# An antibody Fv against a Bacillaceae iron-sulfur cluster biosynthesis family protein

Target: MTPTISLDEDAKKFIEKKGNILTIFRSDVRSCCFVYEDVGVKYNSPKNVNYQYIEQEGLSIYVQNNLYFKNNHLNVGLSGIGPFKNIYIEGLDRF

Starting heavy (HC) and light (LC) chains, each numbered sequentially: VH: QVQLQESGPGLVAPSQSLSITCTVSGFSPTVVTDNWVRQPPGKGLEWLGMINSSGRTLYNSALKSRLSISKDNSKSQVFLKMNSLHTDDTARYYCARSDLDGKLYWGQGTTLTVSS VL: DIVLTQSPASLSASVGETVTITCRASGNIGNLLAWYQQKQGKSPQLLVYYTNNLYDGVPSRFSGSGSGTQYSLKINSLQPEDFGSYYCQHSDPRPITFGGGTKLEIK

Here is the predicted structure of the unmutated complex.
Amino acid sequence: MTPTISLDEDAKKFIEKKGNILTIFRSDVRSCCFVYEDVGVKYNSPKNVNYQYIEQEGLSIYVQNNLYFKNNHLNVGLSGIGPFKNIYIEGLDRF
Amino acid sequence: QVQLQESGPGLVAPSQSLSITCTVSGFSPTVVTDNWVRQPPGKGLEWLGMINSSGRTLYNSALKSRLSISKDNSKSQVFLKMNSLHTDDTARYYCARSDLDGKLYWGQGTTLTVSS
Amino acid sequence: DIVLTQSPASLSASVGETVTITCRASGNIGNLLAWYQQKQGKSPQLLVYYTNNLYDGVPSRFSGSGSGTQYSLKINSLQPEDFGSYYCQHSDPRPITFGGGTKLEIK
């Protein structure tokens, strides 16, 4: 099921500067005693078919099939300090 | 040419609330991300949170219940509010602004002492 | 949350020496690591981001390296202005976290 996406304006402009591509993938975080689901981002197209494709506001957005979002909706924001910036994703539906 | 200046109360009693203002002067781009960072005396840096130009905030998870970051673009100001202060909140508080080109501007910081 | 552990906590070195400071992450951070310098009484200054990219104006004697959970900042031929504290920082995807710091003192 293809999720709906809210793009913050500064996140959109950042992705445009990176080449208009956002790939959102599952990135589990390991701690001493547990693993929990999280998300990672890349700014190039994925190499396999395990992604949903969404064209929105001039951007090509890929969302890995094994990610689930509350109300099937995700928010795309921008964080970071100086040139060290990253897109962050909100709305992940964790168990 | 962009300059940031933090201002705050200096001394606050425990259990009270903190409000620190970051005032931005000079020509600044409108698409920016503002971060708050603190440093207890003799200790390392701790990220508190950020606000982006869309008004969306992100907070340090350990402090999230006590923090609020907001801004007033008409006054070129970014605000940090922290409730239920402890003596452990004694620190120098910095604001930092980043634009989309990656330019990074720091304030000089302002010291908060939490003491009865 | 990711925890960053820096080592050593402090070190002494002479002008002209080469030093290496390390930062270990509690989990794989995918090269999303930055290094800062802070001189006493001053705001932090960015040195390196995305593991090995020098920030504008940073001398080439600074270099970063690493992958996975292990990262390093190398300072070749120390200059008097290089003494101070150094912090690693990661930023993916949340929250932003700093290491505990390394104090570099003149011997």

All structures and outcomes here came from computation, and none was measured in an experiment.

## The heavy-chain loops

Our first step changed HC P to L at position 29, G to D at 102 and L to I at 104, and was predicted to destabilize the complex. HC D102 formed a salt bridge with target K85, and HC I104 reached target P83, while position 29 made no lasting contact. Elsewhere, though, HC contacts with target E9, D10 and K13 disappeared, perhaps outweighing those gains. The starting design remained our reference.

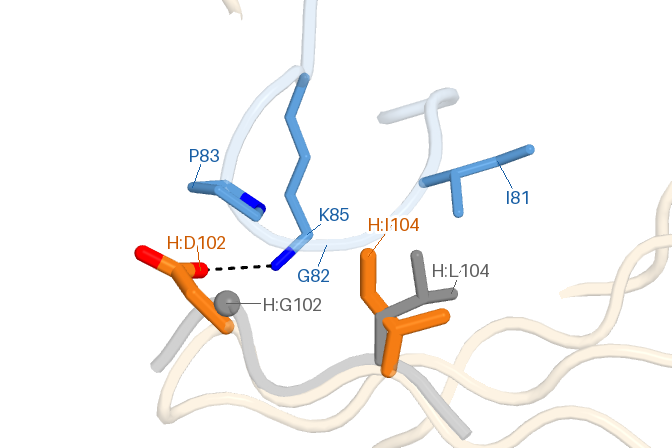
HC L to I at 104 and G to D at 102 near target I81, G82, P83 and K85, with the old binder overlaid on the new pose, old side chains gray, new ones orange and target residues blue. Only one of the repeated predictions is pictured each time, with dashes for its possible hydrogen bonds; only those that persist from model to model count as bonds in the text.

Next came HC T to I at position 33, which alone was predicted to stabilize the complex. Threonine had only grazed target L78 and G80, whereas isoleucine rested against L78, S79, G80 and K85. A larger, nonpolar side chain probably suited this patch better. This became the reference.

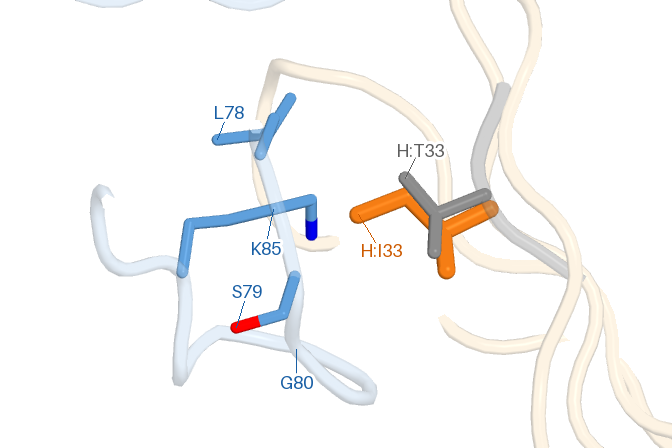
HC T to I at 33, beside target L78, S79, G80 and K85.

Changing HC I to L at position 33, S to R at 54 and R to M at 56 was predicted to destabilize the complex greatly. Leucine kept isoleucine's contacts. HC R54 traded hydrogen bonds to target D10 for a salt bridge with D8, and HC M56, being uncharged, lost the bridges to target D8 and E90. Those polar losses were plausible causes, and we kept the reference.

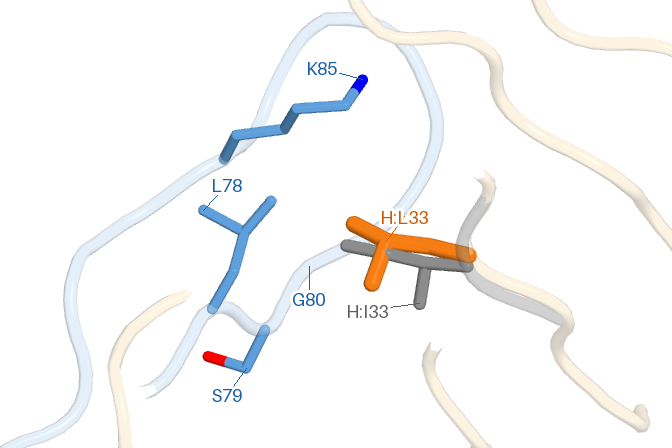
HC I to L at 33, beside target L78, S79, G80 and K85.

The following step combined HC V to L at position 31, HC L to F at 58 and LC D to N at 92. The prediction was a more stable complex. HC V31 had touched only target D10, but the longer leucine also reached E9 and K13. HC 58 still lay against target Y88, now ring to ring, and LC 92 still just brushed target N86. No single change could claim the credit, and all three entered the reference.

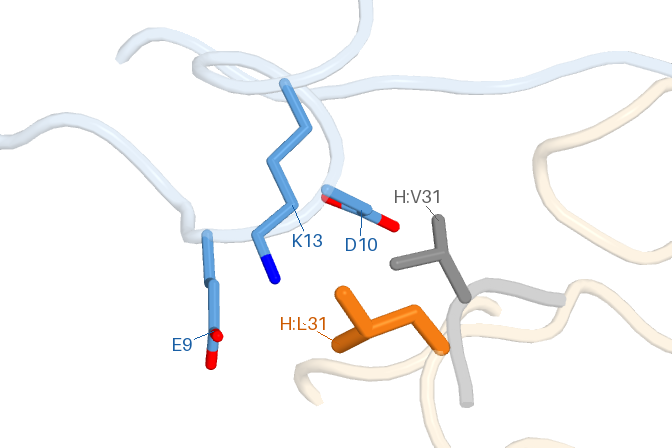
HC V to L at 31, beside target E9, D10 and K13.

With HC N to S at position 52, LC N to D at 31 and LC T to V at 51, the complex was predicted to lose stability. HC N52 had hydrogen-bonded to target Y88 and the L78 backbone, and in this variant serine made neither bond. The LC positions had no consistent target contact before or after, so their share was unclear. The reference stood.

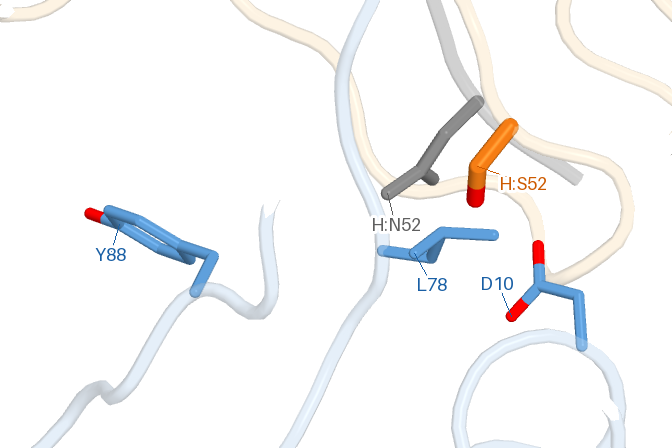
HC N to S at 52, near target D10, L78 and Y88.

## The light chain around target F84

We then changed LC L to T at position 32, Y to W at 49 and Q to I at 89, and the predicted destabilization was large. All three original residues had pressed against target F84. Threonine stayed in contact, but tryptophan held only target P83, and isoleucine hardly reached F84. Loosening the enclosure of this aromatic ring probably cost stability. The changes were dropped.

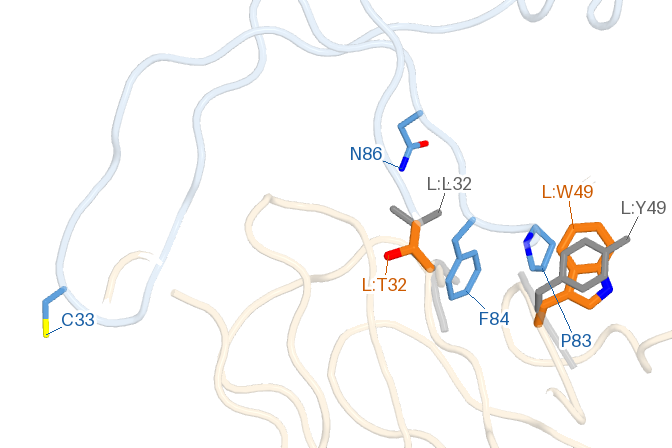
LC Y to W at 49 and L to T at 32, with target C33, P83, F84 and N86.

## The CDR3 loops and their neighbours

A step with HC N to T at position 52, HC S to D at 98 and LC P to S at 93 was predicted to destabilize the complex severely. No reliable binding arrangement emerged, so new contacts could not be read. In the reference, which we kept, HC S98 sat against target I81 and G82 and hydrogen-bonded to the G82 backbone. A charge may have been hard to bury there.

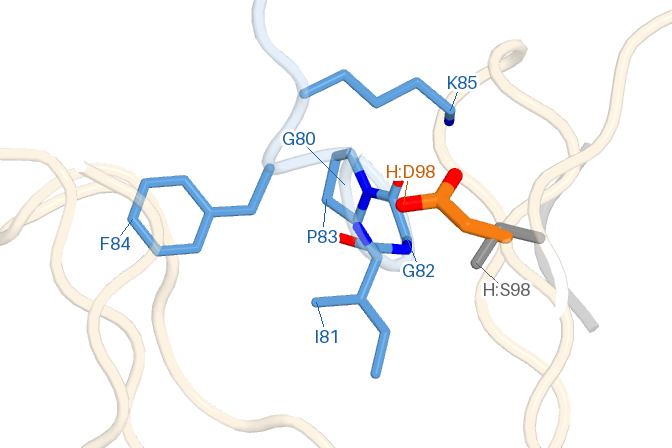
HC S to D at 98, overlaid on the earlier design's pose, with target G80 through K85.

For HC R to K at position 56, HC G to A at 102 and LC P to E at 93, the prediction was a far less stable complex, with no trustworthy placement. HC R56 had bridged to target E90, HC G102 had skimmed target G82, P83 and K85, and LC P93 had lacked a stable contact. Lysine's shorter reach or the loss of glycine's flexibility might have mattered, but the contacts could not say. We set this variant aside.

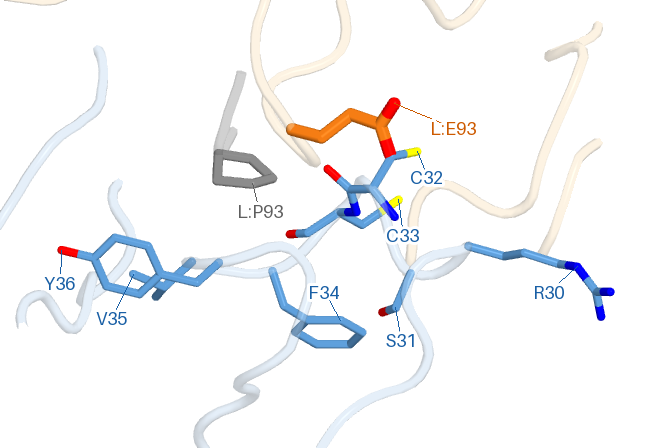
LC P to E at 93, overlaid on the earlier design's pose, with target R30 through Y36.

On its own, HC L to N at position 100 was predicted to destabilize the complex strongly. Leucine had leaned on D10 and K13 in the target's helix. Asparagine lost both contacts, keeping just a backbone hydrogen bond to target K17, and HC D101's salt bridge to K17 also went. Even this charged helix seemed to favor a nonpolar partner, perhaps against lysine's hydrocarbon stem. Leucine stayed.

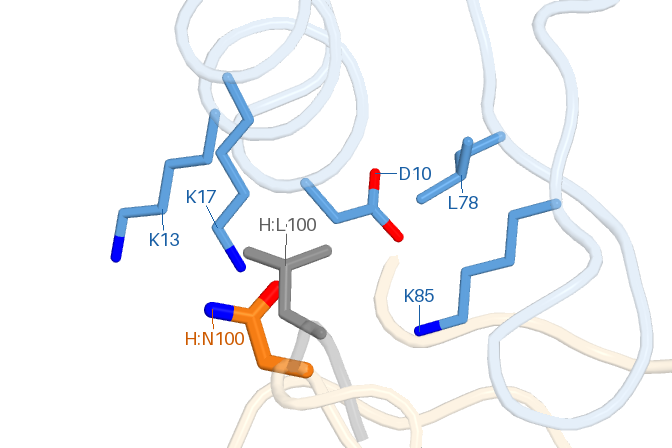
HC L to N at 100, with target D10, K13, K17, L78 and K85.

Next we tried HC S to Y at position 98, HC G to E at 102 and LC P to Y at 93, for a large predicted loss of stability. The binder could not be placed with confidence. Two small HC residues beside target G82 had become bulky, so crowding was a reasonable guess. The reference was unchanged.

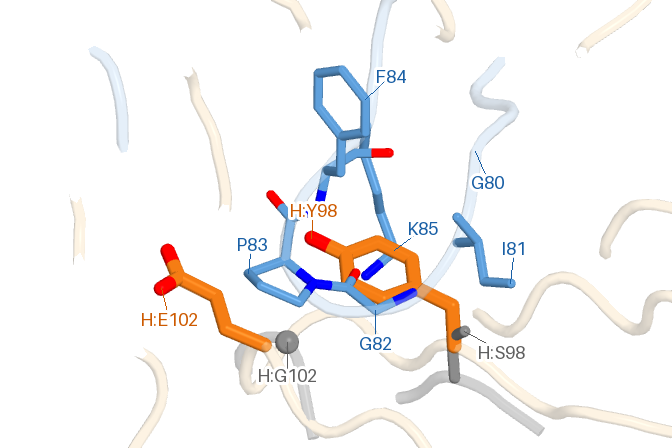
HC S to Y at 98 and G to E at 102, overlaid on the earlier design's pose, with target G80 through K85.

HC S to R at position 98, made singly, was predicted to destabilize the complex sharply, again leaving the pose uncertain. Aspartate, tyrosine and arginine differ in charge, but all are larger than serine. The simplest inference was that there was little room against target I81 and G82. We retained serine.

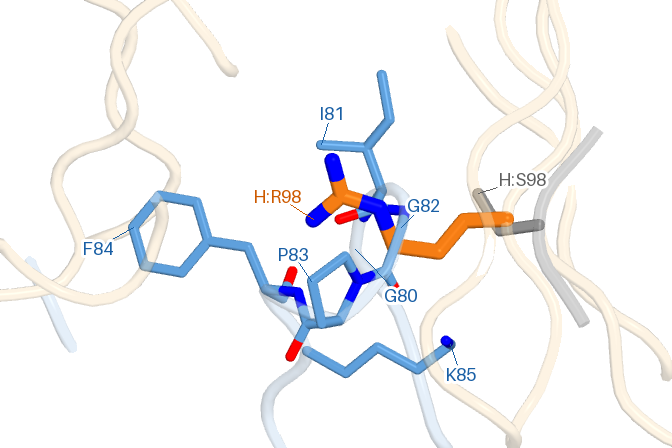
HC S to R at 98, overlaid on the earlier design's pose, with target G80 through K85.

## The target's strands and the loop between them

Together, HC N to S at position 52, HC D to Y at 101 and LC P to T at 95 were predicted to stabilize the complex. This time HC S52 hydrogen-bonded to target Y88 and lay against it, so serine's role apparently depended on context. HC Y101 gave up the salt bridge to target K17, and neither it nor LC T95 held a contact.

The gains appeared nearby: LC R94 bonded to the target's I89 backbone and bridged to E90, while HC W106 met target I81. Replacing proline may have freed the LC loop, though that change was never isolated. This became the reference.

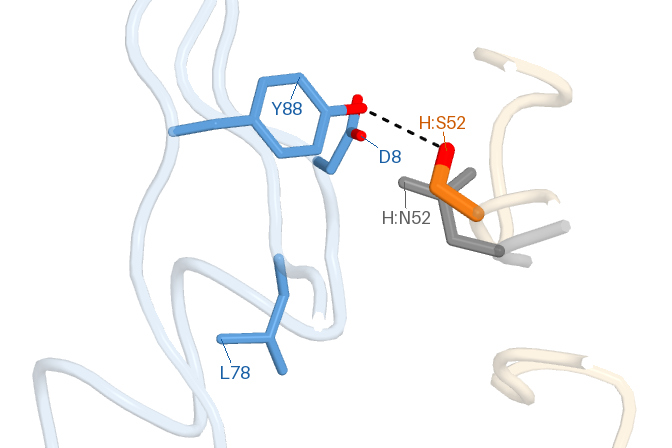
HC N to S at 52, near target D8, L78 and Y88.

Changing HC I to V at position 33 left predicted stability about the same. Valine kept target S79 but lost L78 and K85. Since it resembles threonine in size, isoleucine's earlier advantage may have owed more to nonpolar character than to reach. Isoleucine remained in the reference.

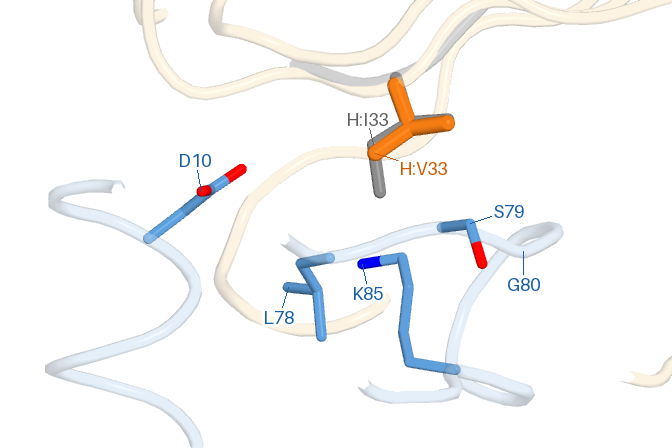
HC I to V at 33, with target D10, L78, S79, G80 and K85.

LC L to K at position 33 was predicted to make little difference to stability. Both residues scarcely touched target F84, suggesting that this side chain contributed little to the interface. We did not adopt it.

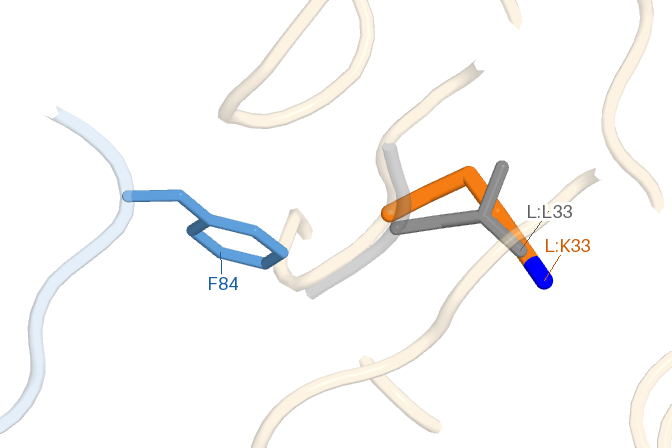
LC L to K at 33, near target F84.

A step with HC D to Y at position 99, LC Q to L at 89 and LC I to Q at 96 was predicted to destabilize the complex. HC 99 kept its backbone bond to target K85, and LC L89 added target I81 to its F84 contact. However, LC 96 now set a polar amide against nonpolar I81, and HC S98 stopped packing against target I81 and G82. Either could have contributed, and the reference held.

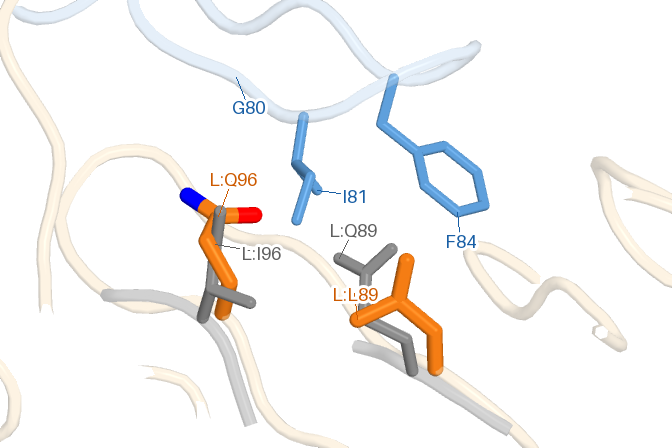
LC Q to L at 89 and I to Q at 96, with target G80, I81 and F84.

## What the target wants from a binder

The best design overall carried HC L31, I33, S52, F58 and Y101, with LC N92 and T95. It was predicted to form a far more stable complex than the start, with a confidently modelled interface.

Its sequences: VH: QVQLQESGPGLVAPSQSLSITCTVSGFSPTLVIDNWVRQPPGKGLEWLGMISSSGRTFYNSALKSRLSISKDNSKSQVFLKMNSLHTDDTARYYCARSDLYGKLYWGQGTTLTVSS VL: DIVLTQSPASLSASVGETVTITCRASGNIGNLLAWYQQKQGKSPQLLVYYTNNLYDGVPSRFSGSGSGTQYSLKINSLQPEDFGSYYCQHSNPRTITFGGGTKLEIK

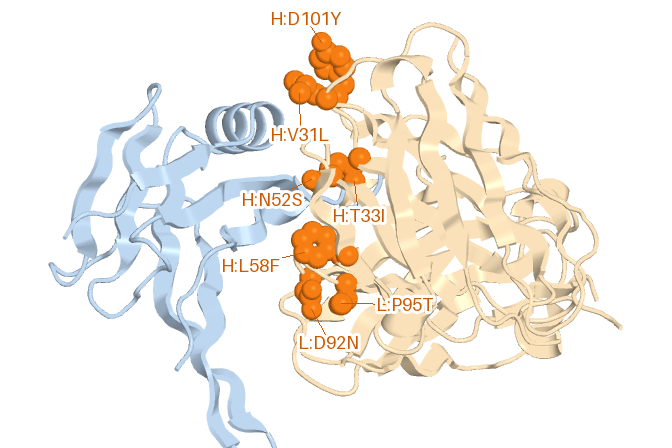
The whole final complex, with the target pale blue, the binder pale orange and side chains that differ from the start as orange spheres.

The predictions favored a close, largely nonpolar fit around the target's G80 to F84 loop. LC L32, A34, Y49, Y50, Q89 and S91 enclosed target F84, while LC I96 and HC L104 and W106 covered I81. Beside them, the favored choices were a small serine at HC 98, isoleucine or valine at HC 33, and leucine against the helix at HC 100 and, less certainly, HC 31.

Polar contacts completed the modelled interface: HC serines 52, 53 and 54 bonded to target Y88, D10 and D8, respectively, and arginines at HC 56 and LC 94 paired with target E90.

The clearest things to avoid, by prediction, were a large residue like arginine at HC 98 and a polar one like asparagine at HC 100. Replacing HC R56 or G102, or disturbing the enclosure of target F84, also looked unfavorable, though those changes were only tried in combination.